Engineer: The target is a CBS domain protein from Pseudoxanthomonas: MKVRDVMNPDACVVSLDDTAQQAATLMAENDIASLPVVDEGQLAGVVSDRDIALNVVAEGRSASTSVRDVMTSRAIYCIDDEDVDDVLSRMARLASNRLPVVDHGGKLVGILIRR

The starting nanobody, numbered sequentially along the chain, is: QVQLVESGGGPVEAGGSLRLSCAASGRTSSIKEMAWFRQAPGKEREFLSVLNLHFGTTSIADSVKGRFTMSRDPAKITVYLQMNGLKPEDTAVYYCAAAELYSIGFDERIWEYADWGQGTQVTVSS

Computed backbone of the complex, before any changes:
Amino acid sequence: MKVRDVMNPDACVVSLDDTAQQAATLMAENDIASLPVVDEGQLAGVVSDRDIALNVVAEGRSASTSVRDVMTSRAIYCIDDEDVDDVLSRMARLASNRLPVVDHGGKLVGILIRR
Amino acid sequence: QVQLVESGGGPVEAGGSLRLSCAASGRTSSIKEMAWFRQAPGKEREFLSVLNLHFGTTSIADSVKGRFTMSRDPAKITVYLQMNGLKPEDTAVYYCAAAELYSIGFDERIWEYADWGQGTQVTVSS
């Protein structure tokens, strides 16, 4: 079974130029703690509620601060044709519950959720 | 079980070159990225370079950019670190590491590497 067979293909995302407020609003509306960040559809990173708390609120920055300046430039991900059981095992080792999924060209195509 | 074996270290004079290699064996199909680190005496382990095995792309730390180059053998799970213009401060144990997930970014992710080699000593004399 491939990751693309079980992933959520309708992942909530933000772009590099969206604001911290827009990201936080999507997190609140969808009850999620992090969002993939894209640049013209390509996965560029991940932004979390912790990033916003530490890099915006704790630093006294405006809610209009761009996601590019808030996000962790580091993200882990998988490719949509990987074996799902292998990927879920690796997510458990890293204590990760949400993993961006890209196609063979690096375009974000979904999110894999571990419960 | 993945085993990583580094080779190619040794003594070298300042300004010289070395080529390190790291051969992976065992369940190598799980390897998604391979990286080089080093650790000088009394220092923390330092990231040098990472290679994404799917996209073939490499990233290299600013501290060694222009002097060190990472590459791979296209037929094997073997990676290389070409080190040119070596300086006494490059003296360290050099480690190969492997990760089972892909990543964007490269620094300070030592805990994400599941498999490590035992290291190879590089000693640069002045």

Analyst: All structures and effects of substitutions here are inferred from a model's predictions, not measured.

Engineer: What happens with K32Q in the binder's CDR1, plus R109G and W111F in CDR3?

Analyst: By the model, this mutant is much less likely to bind than the start. K32 forms a salt bridge with target E82, which neutral glutamine cannot keep. R109 lies near the like charge of target R74, and W111 has no steady contact. The mutant has no reliable pose, so the cause stays open.

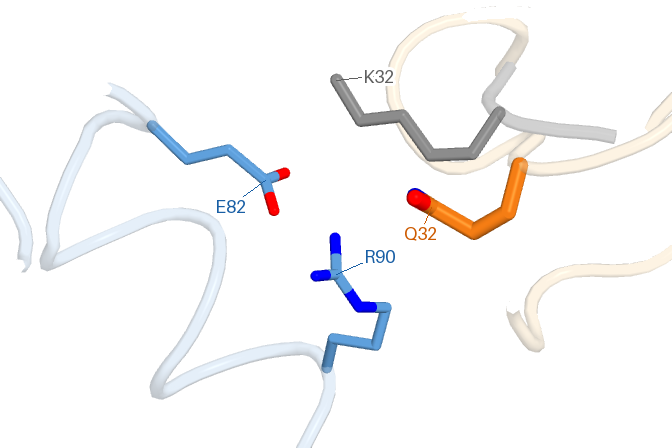
Binder K32Q near target E82 and R90, with the old side chain gray, the new one orange and target residues blue. Only one of the repeated predictions is pictured each time, with dashes for its possible hydrogen bonds; some don't hold up in repeat predictions, and the text doesn't count them.

Engineer: What about H54F in CDR2, with E108P and I110V in CDR3?

Analyst: The model rates it more likely to bind, making it the best design so far. F54 gives up histidine's hydrogen bond to target H104 but still lies against that residue and I79. P108 now touches target R74, while V110 stays out of contact. Binder F55, E100 and F106 also gain contacts, with target I79, R90 and T72 respectively. Proline may steady the loop, though no substitution is tested alone.

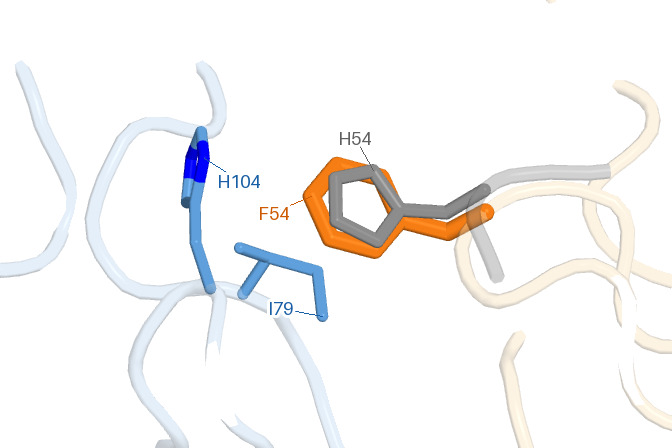
Binder H54F beside target I79 and H104.

Engineer: Building on that, how do S30R in CDR1 and F54M do?

Analyst: They leave the binder less likely to bind, by the model. S30 only grazes target R90, whereas R30 pairs with target D86 but brings positive charge near R90. M54 still meets target I79 and H104, without a flat ring. Repulsion or a looser fit may outweigh the new salt bridge.

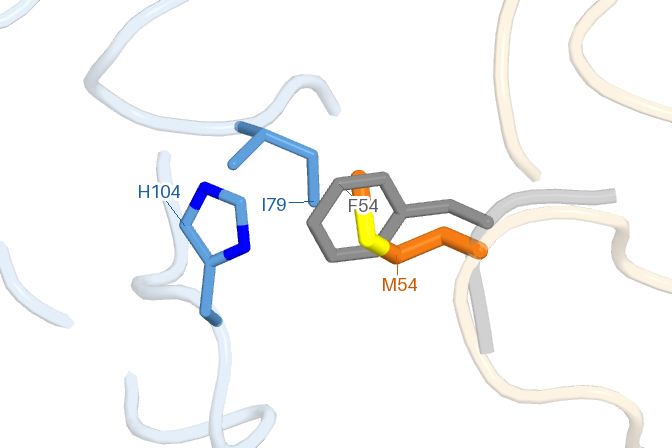
Binder F54M with target I79 and H104.

Engineer: And I104V with P108E, both in CDR3?

Analyst: Binding becomes much less likely in the prediction. The smaller V104 keeps the backbone hydrogen bond to target A75 and stays against L43 and Y77, and E108 adds a salt bridge with target R74. But the pose shifts: binder F55 leaves target I79, and binder F106 loses its hold on target T72 and R74. The added charge pair apparently cannot make up for that.

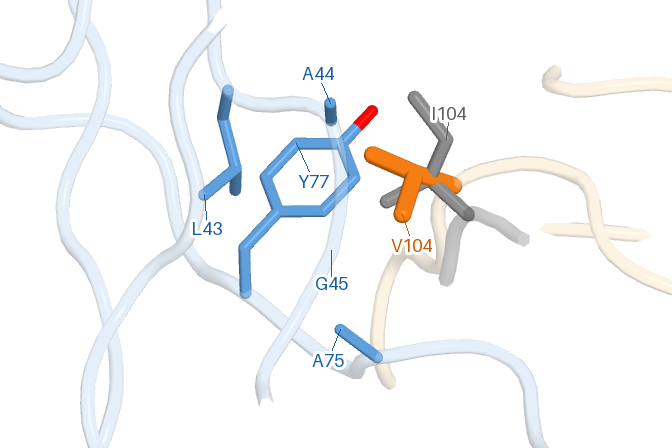
Binder I104V among target L43, A44, A75 and Y77.

Engineer: Suppose we combine K32I, S103T and F106W.

Analyst: That mutant is far less likely to bind, by the model, and has no dependable pose. Isoleucine removes the charge facing target E82. S103 hydrogen-bonds to target R74 and sits against I76, while F106 rests on target T72 and S73. A branched threonine or larger tryptophan could crowd those spots, but that is conjecture.

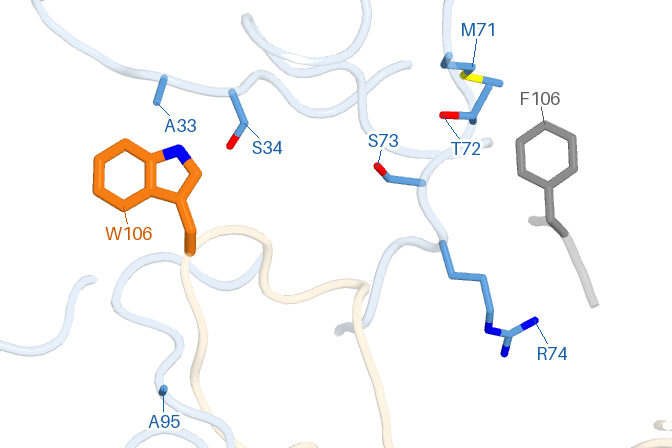
Binder F106W, laid onto the earlier pose, near target M71, T72, S73 and R74.

Engineer: What if CDR3 takes three lysines, E100K, L101K and P108K?

Analyst: The predicted chance of binding falls sharply, and the model cannot place the binder with confidence. In the best design so far, E100 pairs with R90 and R93 on a target helix, L101 lies against target R90 and L94, and P108 touches target R74. Each lysine would face an arginine, so repulsion is a plausible cause.

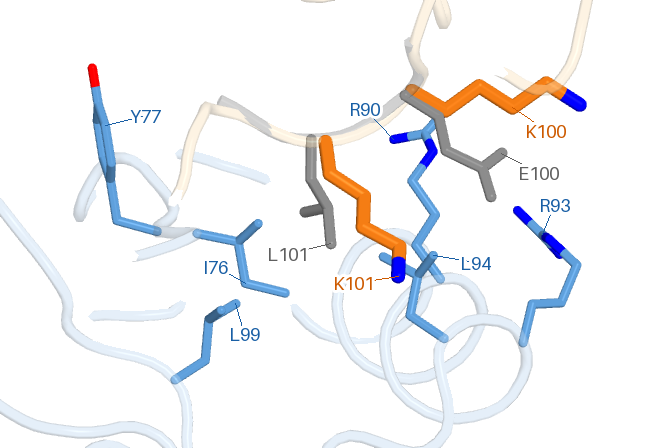
Binder L101K and E100K, laid onto the earlier pose, near target R90, R93 and L94.

Engineer: How about E100D, S103V and G105M?

Analyst: The model makes this one less likely to bind. The shorter D100 keeps the salt bridge with target R93 but not with R90. V103 lacks serine's hydroxyl and loses the hydrogen bond to target R74, from which binder F106, P108 and E112 also disengage. M105 reaches target M71 and V110 picks up R74, but these gains seem too small to compensate.

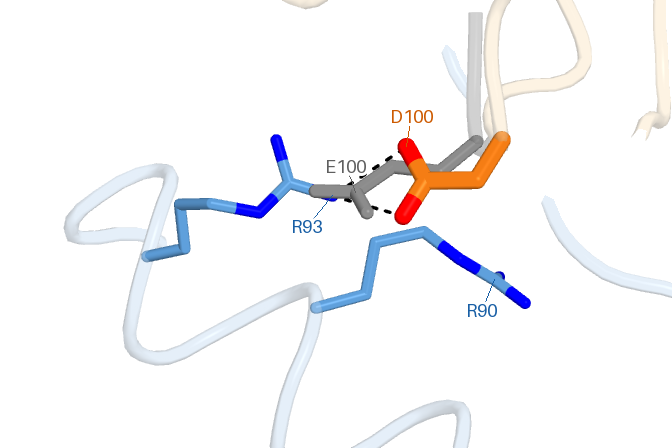
Binder E100D beside target R90 and R93.

Engineer: What do E100Y, Y102M and F106T give?

Analyst: A mutant much less likely to bind, by the model. Y100 stays against target R90 but forms no salt bridges. M102 keeps the backbone pairing with target Y77 and touches C78 and I79. T106 no longer covers target T72 and S73, and binder L101 slips off target L94. Losing the rings at 102 and 106 may matter, but these changes cannot be separated.

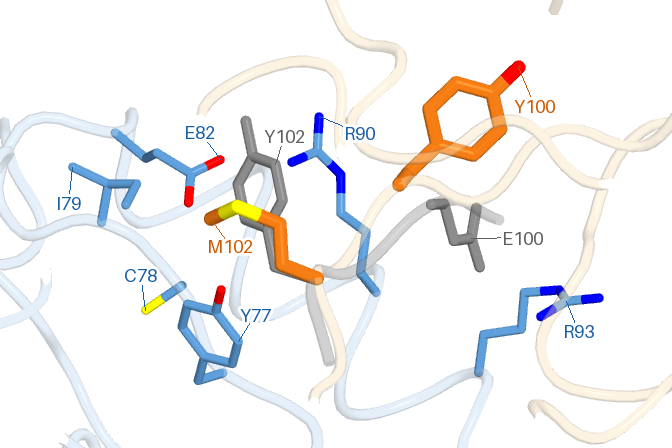
Binder Y102M and E100Y near target Y77, C78, I79, R90 and R93.

Engineer: What about L53V in CDR2 with L101F in CDR3?

Analyst: This pair is predicted to be more likely to bind, and the mutant becomes the best design so far. Position 53 has no steady contact either way. F101 keeps leucine's contacts with target R90 and L94 and also reaches I76, suggesting that the ring fills this largely nonpolar patch better. Target R74 gains a salt bridge from binder E33 and a backbone hydrogen bond from S103, although binder E100 loses its salt bridge with target R90.

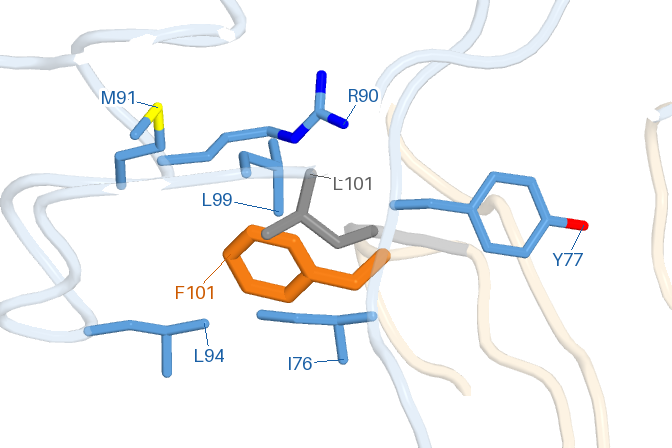
Binder L101F among target I76, R90 and L94.

Engineer: From there, how do F106P and R109G fare?

Analyst: They leave it about as likely to bind, by the model, so they are not carried forward. P106 loses target M71 but keeps T72, S73 and the backbone hydrogen bond to R74, and binder G105 adds its own to R74. Position 109 has no steady contact before or after. An aromatic ring at 106 therefore looks dispensable here.

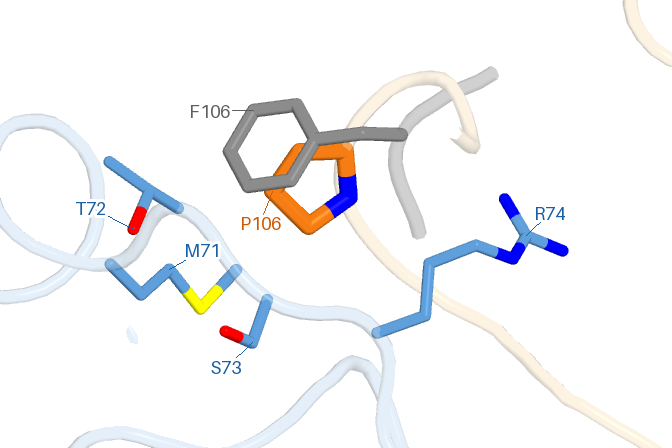
Binder F106P along target M71, T72, S73 and R74.

Engineer: What does K32Q do when paired with T57R in CDR2?

Analyst: The model finds the mutant far less likely to bind. Q32 loses the salt bridge and only brushes target E82 and R90. Neither residue at 57 makes steady contact, and binder S103 loses its backbone hydrogen bond to target R74. Every mutant replacing K32 has fared badly, which suggests the lysine matters, though it is never changed alone.

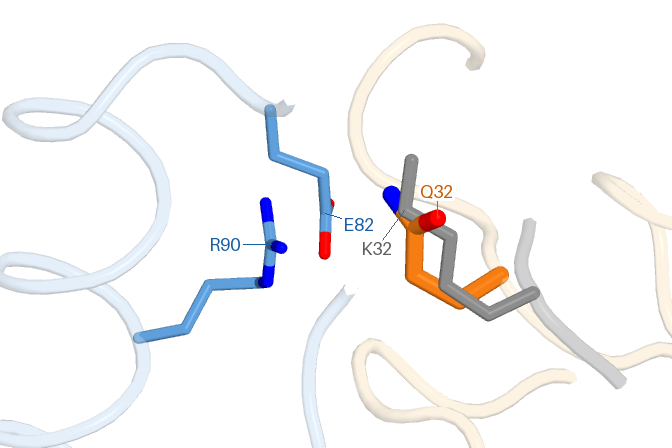
Binder K32Q near target E82 and R90.

Engineer: And S103D with I104W?

Analyst: Predicted binding is much less likely, with no trustworthy pose. S103 hydrogen-bonds to target R74, and I104 fits against target L43 and Y77 while its backbone pairs with A75. Aspartate might seem a natural partner for R74, but tryptophan may be too bulky for the neighboring site. Either could be responsible.

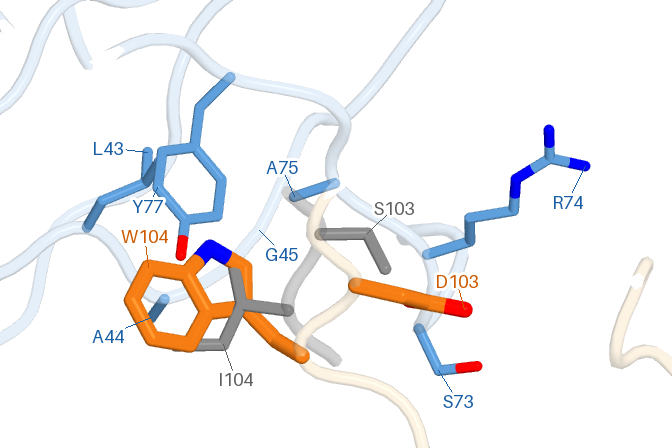
Binder I104W and S103D near target L43, R74, A75 and Y77.

Engineer: What comes of F101R and Y102V?

Analyst: Again the binder is far less likely to bind, by the model, and its placement is uncertain. Arginine would put a positive charge where F101 meets target I76, L94 and the positive R90. Valine would offer much less surface to target Y77 and I79 than Y102 does. Both are plausible costs.

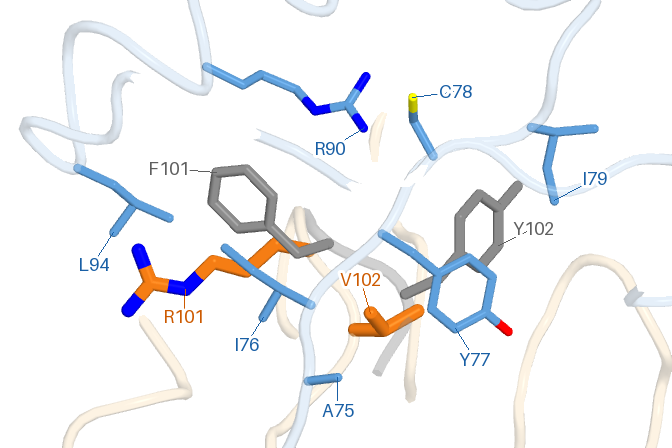
Binder Y102V and F101R, laid onto the earlier pose, near target I76, Y77, I79, R90 and L94.

Engineer: How about leucines at two positions, Y102L and P108L?

Analyst: The modelled likelihood of binding drops steeply. L102 keeps the backbone pairing with target Y77 and the contacts with Y77 and I79, and L108 still touches target R74. The losses lie nearby, as binder S103 leaves target I76 and drops its backbone bond to R74, and binder F106 leaves target T72. The tyrosine or proline may help hold CDR3 in shape.

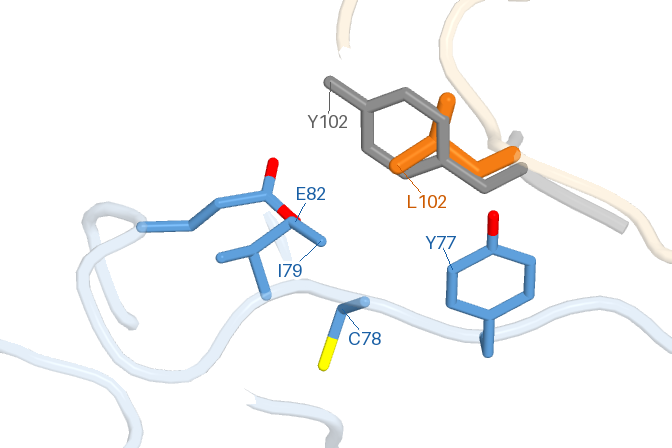
Binder Y102L beside target Y77, C78 and I79.

Engineer: What of I104L, G105N and F106G?

Analyst: This mutant is less likely to bind, by the model. L104 preserves isoleucine's contacts and adds target A44, while N105 hydrogen-bonds to the backbone of A44 and also to target R74. G106 keeps its backbone bond to R74 but has no side chain to cover target M71, T72 and S73, and binder S103 loses its backbone bond to R74. Lost packing and a more flexible loop may outweigh the additions.

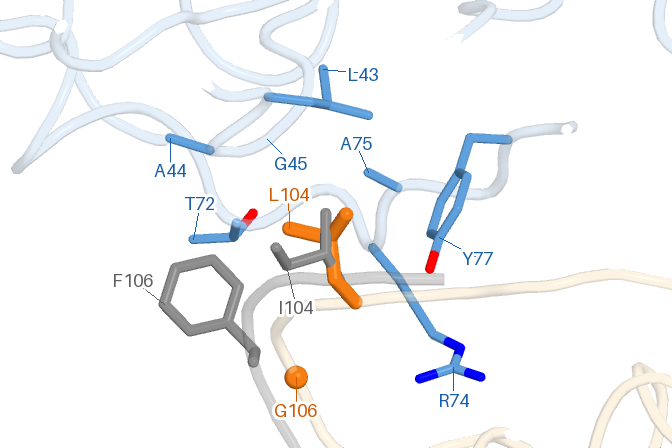
Binder I104L and F106G near target L43, A44, T72, R74, A75 and Y77.

Engineer: What if F54H restores the histidine, alongside I104V and P108E?

Analyst: The model judges it much less likely to bind. H54 regains the hydrogen bond to target H104, and V104 still meets target L43, A75 and Y77. E108, however, makes no steady contact, binder F106 comes off target M71 and T72, and binder S103 loses its backbone bond to target R74. I104V and P108E have now fared badly together twice, both times loosening F106.

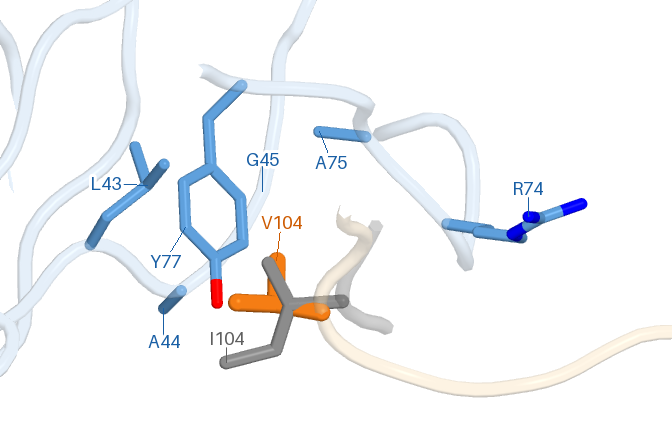
Binder I104V among target L43, A44, A75 and Y77.

Engineer: And E100Y with S103K?

Analyst: By the model, this mutant is more likely to bind, so both substitutions are kept. Y100 gives up the salt bridge with target R93 and only skims R90. K103 loses serine's side-chain hydrogen bond but keeps the backbone one to target R74, and lies along R74, A75 and I76. Its long carbon chain may provide useful packing despite the like charge, though the contacts do not fully explain the gain. Since E100Y is present here too, it is unlikely to be the sole cause of its earlier mutant's decline.

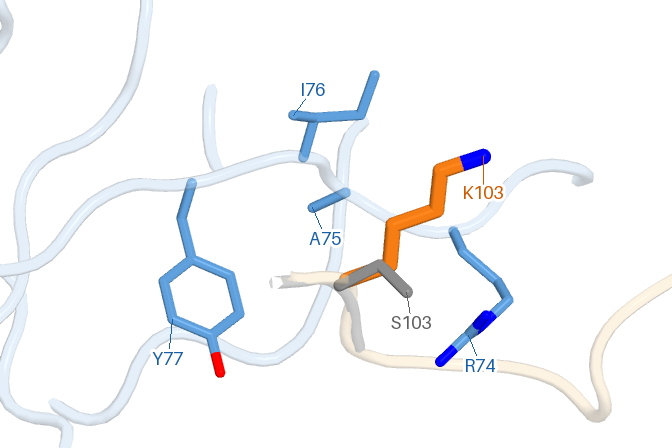
Binder S103K along target R74, A75, I76 and Y77.

Engineer: Which design is best overall?

Analyst: That last mutant, which carries L53V, H54F, E100Y, L101F, S103K, E108P and I110V. It is far more likely to bind than the start, by the model, and its interface is predicted with confidence. Its sequence is: QVQLVESGGGPVEAGGSLRLSCAASGRTSSIKEMAWFRQAPGKEREFLSVLNVFFGTTSIADSVKGRFTMSRDPAKITVYLQMNGLKPEDTAVYYCAAAYFYKIGFDPRVWEYADWGQGTQVTVSS

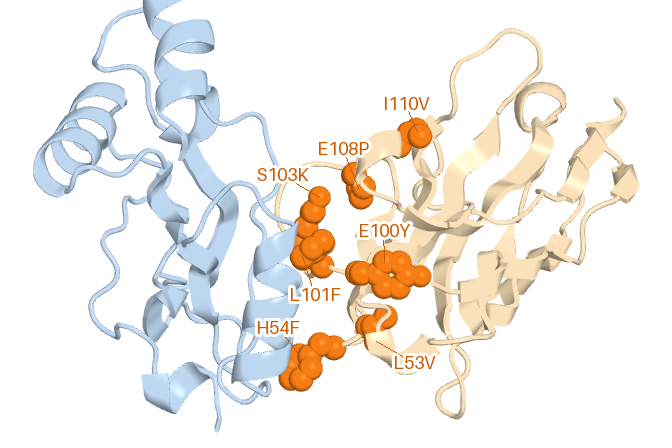
The final complex, with the target pale blue, the binder pale orange and side chains that differ from the start as orange spheres.

Engineer: So what does this target want from a binder?

Analyst: The predictions favor a CDR3 that lies along the target's loop from M71 to I79, with the backbones of binder 102 and 104 paired to target Y77 and A75. They favor phenylalanine at 101 against target I76, R90 and L94, tyrosine at 102 against Y77 and I79, and isoleucine at 104 against L43 and Y77. In CDR2, phenylalanines at 54 and 55 cover target I79 and H104, while N52 hydrogen-bonds to target Y77.

Target R74 is a hub, met by the acidic E33 and E112, the backbones of 103 and 106, and proline at 108. Position 103 accepts serine or lysine, 106 accepts phenylalanine or proline, and 100 need not be acidic. K32 seems worth keeping, although its salt bridge with target E82 is absent from the final prediction.

The predictions disfavor positive charge at 101, nonaromatic residues at 102, and replacing I104 or P108. A new salt bridge or hydrogen bond does not seem to pay if the loop's packing is lost. Because substitutions always come in groups, each of these preferences remains an inference.